The chemical problem at this site was one of mixed character. The target, a flavodoxin domain-containing protein from Thermoprotei, offered exposed hydrophobic side chains beside loop backbone and several positive charges. A binder had to cover the greasy part without stranding polar groups away from water.

The target sequence was: MRIALVYYSRAGTTREVVKYIEGRLREHGLDVSTYELRLVREYGKPLHLNLRLITDVLFNKLVNYVGDEGFNPEAYDLIIIGTPIWVGSITPPVKSFIYRYKGLIKTPVVCFTTSLMSRDYSRKFKDILKKLGYKVVMNFSVVDGVSRSRKIIESAVKEVLKILNIQ

The starting design, an 88-residue minibinder, was: QKKKKKKKYVIKHLIKLRKAVKEVVPLIDLKLKKIDKLKKKAEESDDDDEKEELEEEIKDEIEDVSDFIGDYVYLVAKSLIKVLKANQ

A model of the two together, with the target as the first chain:
Amino acid sequence: MRIALVYYSRAGTTREVVKYIEGRLREHGLDVSTYELRLVREYGKPLHLNLRLITDVLFNKLVNYVGDEGFNPEAYDLIIIGTPIWVGSITPPVKSFIYRYKGLIKTPVVCFTTSLMSRDYSRKFKDILKKLGYKVVMNFSVVDGVSRSRKIIESAVKEVLKILNIQ
Amino acid sequence: QKKKKKKKYVIKHLIKLRKAVKEVVPLIDLKLKKIDKLKKKAEESDDDDEKEELEEEIKDEIEDVSDFIGDYVYLVAKSLIKVLKANQ
């Protein structure tokens, strides 16, 4: 069973979550390939003062990114896609990735979000993916990071194993 | 002299925050105008399929601007609280 983990991380919270999930899946004997999306030009900090970031998010702009070299949409049994939430929405590099592979990924998708606010943004991410034609089999929202959301992340790992018929 | 440097730091950040908020308001207004245009187009349409697509787009745009406003106001409030604490 081969899993792709595709994500973007600016401050490292999403990367921390991905490393945790990657380790847990590998402990169950799964072959995991990770793809960190990176912007050609990163946004300046602090993010809420960055007008370009706000414009790109609010108007659903697509951006140039790297990090999916060697990603073959047909090579996996499951694809997990993670993104932080920026001012109420998924990040432009993740949006650009899912638009790029629209119609090319037939593999089931799991999606998750990381956020500071305690809202279920992953439902919004799932809805975006479904409108683009992705087969979304599970979604989950991580608030803060691994230490605060360990139970949610562990439940998601269990559900992935169930989806793949692994105990 | 440390207090004087702290005051200059605080004022500089408040000016940056004010400028950012002033520039964000017109962007929200553009989204609201887009929503208004979509509503008008949906009202004027005589194609049921087009009407349904426009109404779904309107729903999405309203959700986007609502989520943006809520999250942005939260970040602004946190920034203001941080600045006020630094001025004590």

Every structure was computed, and every effect was judged from a predicted interface rather than measured.

The binder's first helix lay along the target's Leu49, Leu51, Ile54, Leu58 and Phe59. Its second helix reached the target's His48, Val87, Gly88 and Met117, and set carboxylates against Arg119, Lys124 and Lys131. Each mutant was compared with its parent, the best design so far.

It was through leucine 17 to glutamine and glutamate 63 to phenylalanine that the binder was first modified, and its predicted affinity fell. Gln17 gained a hydrogen bond to target His48, while Phe63 found no steady partner. Perhaps that bond could not repay the loss of a hydrophobic leucine and of an acid near target Lys124.

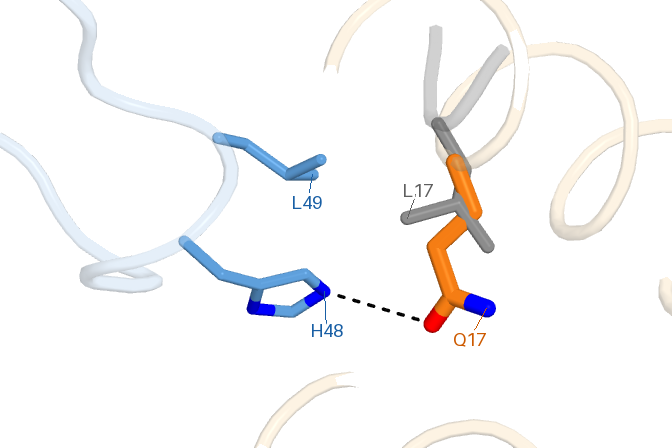
Leucine 17 to glutamine near target His48 and Leu49, with the old side chain gray, the new orange and the target's residues blue. Only one of the repeated predictions is pictured each time, with dashes for its possible hydrogen bonds; the text goes by what most predictions agree on, which may be fewer bonds.

Next came alanine 20 to leucine, leucine 30 to phenylalanine, phenylalanine 68 to tyrosine and leucine 75 to tyrosine: predicted binding deteriorated sharply, and the binder could not be placed reliably. All four original residues had rested against the target, so enlarging them together may have crowded the interface.

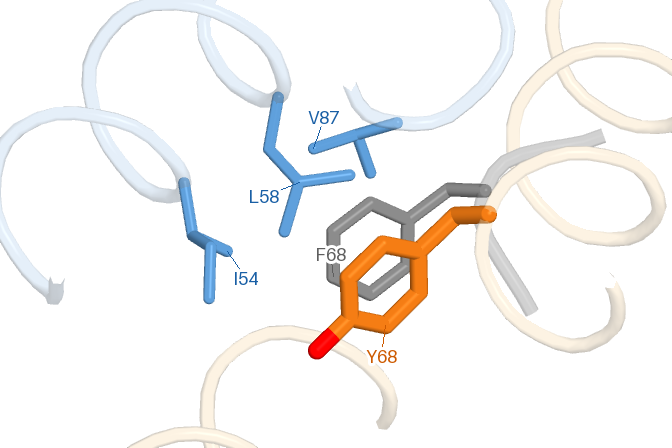
Phenylalanine 68 to tyrosine, with target Ile54, Leu58 and Val87.

My reading of the prediction was that glycine 70 to arginine and tyrosine 72 to tryptophan strengthened binding. Trp72 kept the hydrogen bond to the backbone of target His48 and traded contact with Ile54 for Val87. Arg70 lay against target Met117 and Arg119, despite the like charge, and binder Asp71 lost its salt bridge to Arg119. Better packing, or a steadier helix without glycine, may have outweighed those costs. This mutant became the parent.

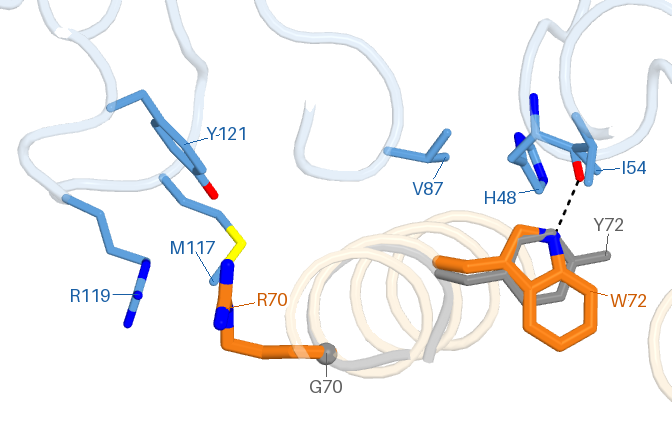
Tyrosine 72 to tryptophan and glycine 70 to arginine, with target His48, Val87, Met117 and Arg119.

The computed affinity conferred by leucine 27 to tyrosine and aspartate 71 to glutamate trailed the parent's by far. The longer Glu71 still bonded to loop backbone but lost the hydrogen bond to target Tyr121. Tyr27 spread from target Phe59 onto Leu58, while binder Lys31 lost its bond to the Leu58 backbone, suggesting a displaced first helix.

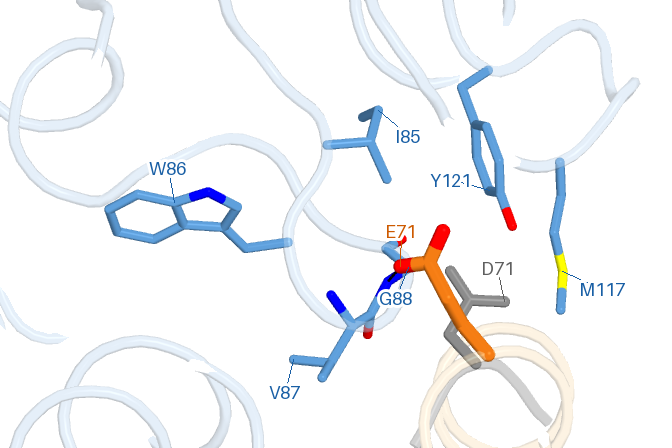
Aspartate 71 to glutamate, with target Val87, Gly88, Met117 and Tyr121.

With lysine 37 to glycine and lysine 78 to methionine, predicted affinity held steady. Lys78 had only grazed target Leu116, and neither new residue made a lasting contact. The parent was retained.

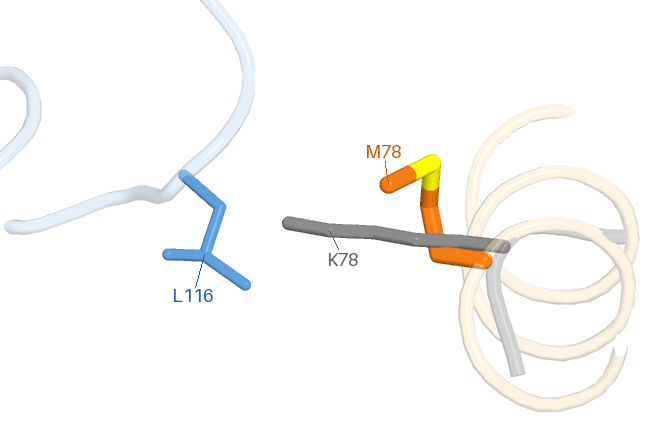
Lysine 78 to methionine, with target Leu116.

Then leucine 30 to glutamine and lysine 31 to glutamate: modelled binding deteriorated. Both still touched target Phe59, but the hydrogen bond from position 31 to the backbone of target Leu58 vanished, plausibly because a carboxylate cannot donate to a carbonyl.

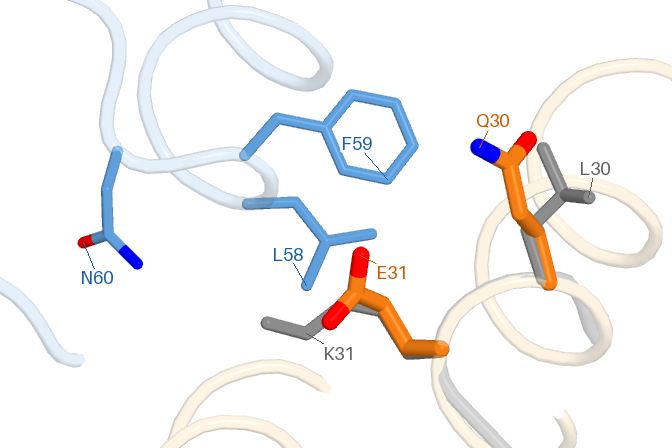
Lysine 31 to glutamate and leucine 30 to glutamine, with target Leu58, Phe59 and Asn60.

My expectation from the calculation was that lysine 16 to alanine, lysine 31 to arginine, aspartate 64 to glutamate and tyrosine 74 to asparagine greatly weakened binding. Arg31 kept the backbone bond but stopped packing against target Leu58 and Phe59. Glu64 still paired with target Lys124, and Asn74 still met Met117, so the contacts only partly explained the drop.

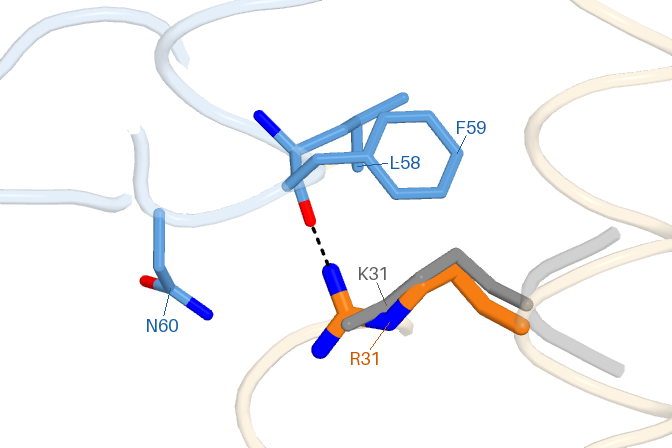
Lysine 31 to arginine, with target Leu58, Phe59 and Asn60.

The predicted affinity conferred by isoleucine 11 to arginine, lysine 16 to arginine, leucine 17 to isoleucine and lysine 31 to glutamine exceeded the parent's. Arg16 settled against target Pro46 and Leu49, Ile17 also reached Leu49, and Gln31 preserved the lysine's packing and backbone bond. Arg11 made no steady contact. Binder Leu75 and Ser79 gained hydrogen bonds to target His48. Fuller coverage of that end of the site probably helped, though no single substitution could be credited. All four were carried forward.

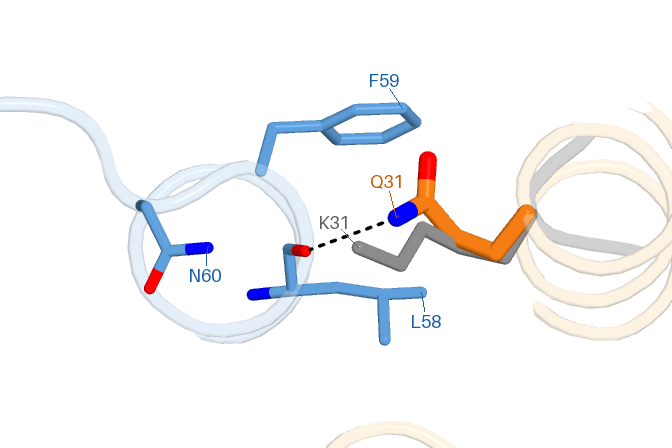
Lysine 31 to glutamine, with target Leu58, Phe59 and Asn60.

Through leucine 30 to methionine and glutamate 61 to glutamine the binder changed again, and its computed affinity stayed level. Met30 covered target Phe59 as leucine had, and position 61 remained out of contact. Neither was kept.

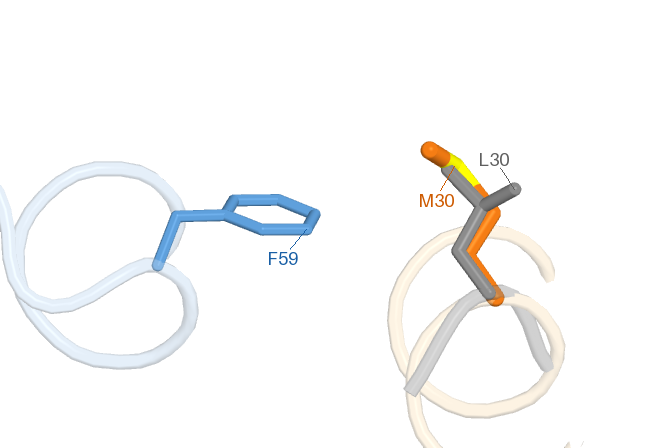
Leucine 30 to methionine, with target Phe59.

Glutamate 23 to asparagine, glutamine 31 to threonine, serine 45 to alanine and aspartate 64 to glycine: predicted binding declined. Thr31 seemed too short to reach the backbone of target Leu58, and Gly64 gave up the salt bridge to target Lys124. Asn23 still touched target Leu51, while Ala45 sat in a loop outside the interface.

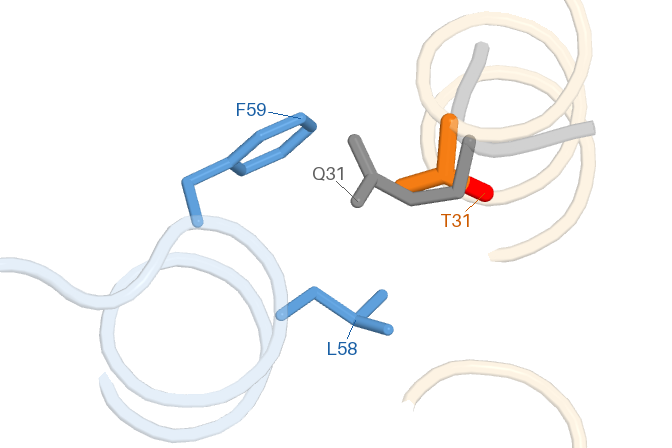
Glutamine 31 to threonine, with target Leu58 and Phe59.

My guess, going by the prediction, was that alanine 20 to valine and isoleucine 69 to threonine left binding about unchanged. Val20 rested on target Leu49 like the alanine before it, and Thr69 had no target partner. The parent stayed.

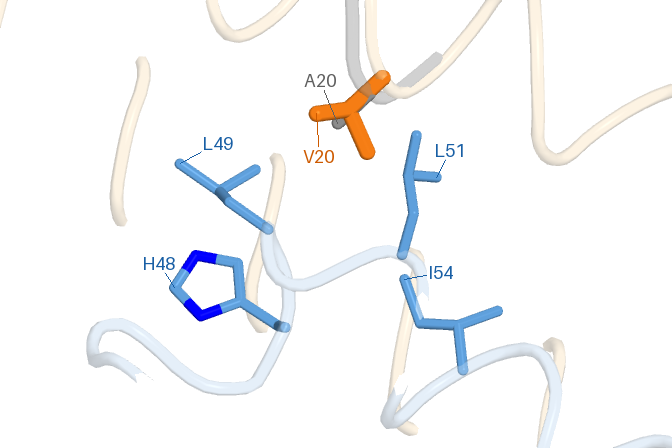
Alanine 20 to valine, with target His48, Leu49, Leu51 and Ile54.

The modelled affinity conferred by alanine 20 to glycine, leucine 27 to tyrosine, arginine 70 to leucine and valine 76 to alanine fell far short of the parent's. No trustworthy arrangement emerged, so lost packing at target Leu49 and crowding at Phe59 were only possible explanations.

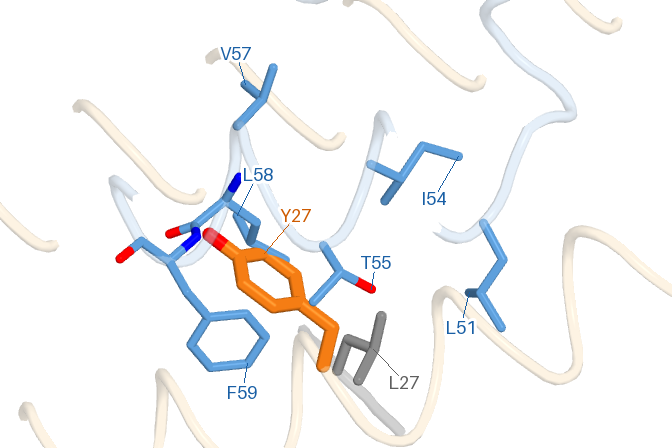
Leucine 27 to tyrosine, laid onto the parent's pose, with target Ile54, Leu58 and Phe59.

When the binder was modified through arginine 16 to tyrosine, leucine 27 to tyrosine, phenylalanine 68 to leucine and leucine 75 to methionine, its predicted affinity fell steeply. Tyr16 lost target Pro46, and the smaller Leu68 lost Ile54. Met75 reached target Leu116 but gave up the hydrogen bond to His48. Tyr27 bonded to the backbone of target Leu58 while binder Gln31 let go, apparently a mere exchange amid several losses.

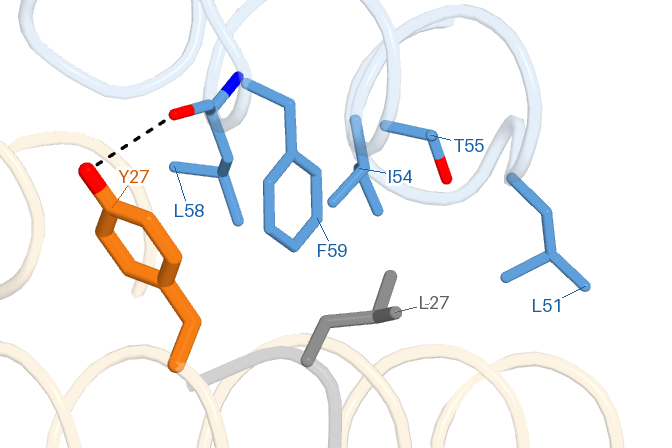
Leucine 27 to tyrosine, with target Leu51, Leu58 and Phe59.

Lysine 19 to phenylalanine and glutamate 61 to glutamine: computed binding deteriorated greatly. Phe19 only brushed target Leu51, yet binder Gln31 and Leu75 lost their hydrogen bonds to the target. Gln61 had appeared harmless earlier, which cast suspicion on the phenylalanine, though its own contacts offered no reason.

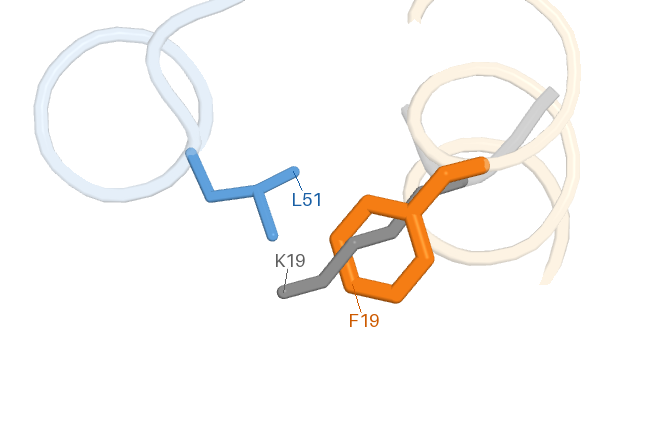
Lysine 19 to phenylalanine, with target Leu51.

I took from the prediction that isoleucine 28 to lysine and leucine 75 to phenylalanine weakened binding severely. Phe75 held target His48 and added Leu116, while Lys28, like the isoleucine, hardly met target Leu58. Binder Arg16, Leu30 and Gln31 each lost an interaction, as though the new charge or bulk had shifted the first helix.

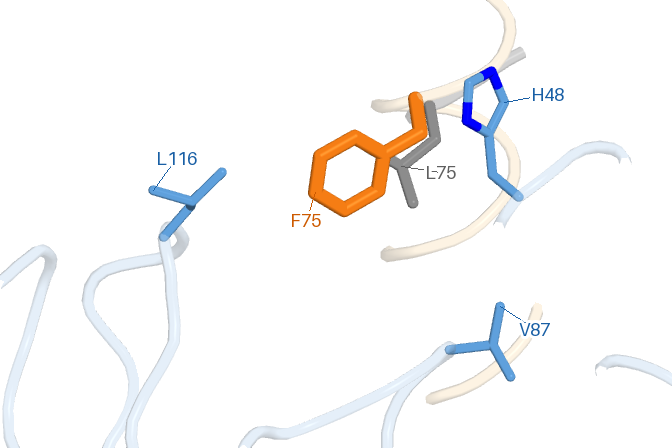
Leucine 75 to phenylalanine, with target His48, Val87 and Leu116.

The expected affinity conferred by glutamate 23 to arginine, phenylalanine 68 to histidine, aspartate 71 to glutamate and lysine 78 to tyrosine lagged far behind the parent's. The complex was too uncertain to read, but a polar ring facing target Ile54, Leu58 and Val87, with a longer acid at Gly88, may have spoiled the central fit.

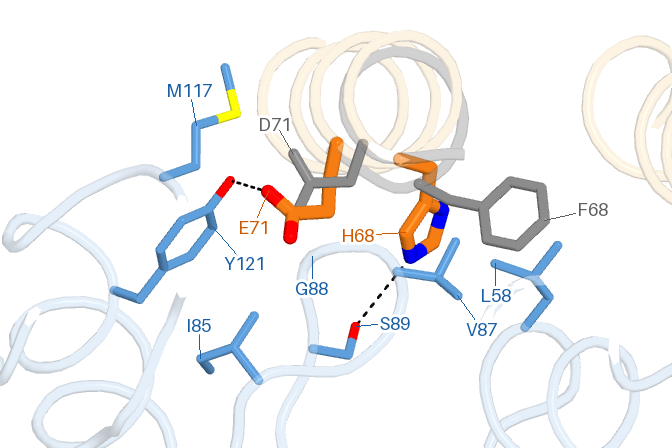
Aspartate 71 to glutamate and phenylalanine 68 to histidine, with target Leu58, Val87, Gly88 and Tyr121.

It was through alanine 20 to methionine, glutamate 23 to tyrosine, leucine 27 to tryptophan and serine 79 to leucine that another mutant arose, and its predicted affinity plunged. Again there was no dependable placement. Three larger side chains on one helical face may have held the target away, and Leu79 lacked a hydroxyl for target His48.

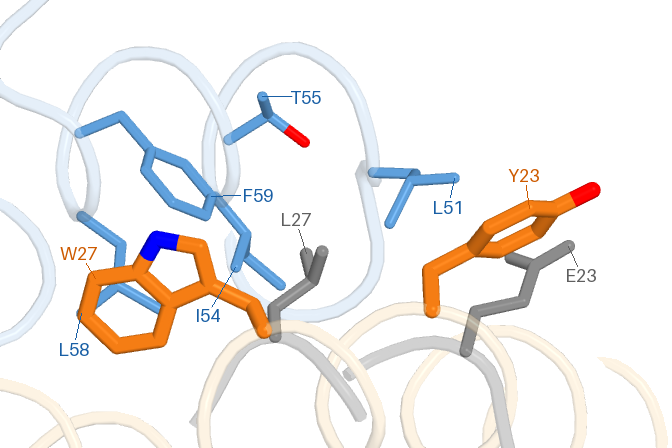
Leucine 27 to tryptophan and glutamate 23 to tyrosine, laid onto the parent's pose, with target Leu51, Thr55 and Phe59.

The best design was therefore the eighth mutant, carrying Arg11, Arg16, Ile17, Gln31, Arg70 and Trp72. Its interface was confidently modelled, and it was predicted to bind far better than the start.

Its sequence was: QKKKKKKKYVRKHLIRIRKAVKEVVPLIDLQLKKIDKLKKKAEESDDDDEKEELEEEIKDEIEDVSDFIRDWVYLVAKSLIKVLKANQ

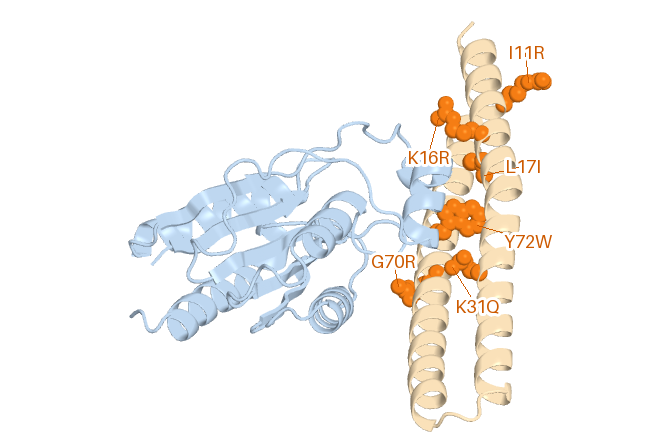
The final complex, with the target pale blue, the binder pale orange and side chains that differ from the start as orange spheres.

What the predictions favored on the binder's first helix was close packing by modest side chains: Ile17 and alanine or valine at 20 against target Leu49, Val24 against Ile54, and Leu27 with leucine or methionine at 30 against Phe59. Binder Arg16 extended the cover to target Pro46. Position 31 suited glutamine or lysine, able both to pack and to donate a hydrogen bond to the backbone of target Leu58.

On the second helix, they favored Phe68 on the hydrophobic patch, the short Asp71 at target Gly88 and Tyr121, and Trp72, Leu75 and Ser79 around target His48, with Arg70 accompanying the tryptophan. Binder Asp60, Asp64 and Asp67 answered the target's lysines. The things to avoid, though seen only in combined substitutions, were aromatic rings at binder positions 19, 27 and 75, a smaller or more polar residue at 68, a longer acid at 71, and a short or acidic side chain at 31.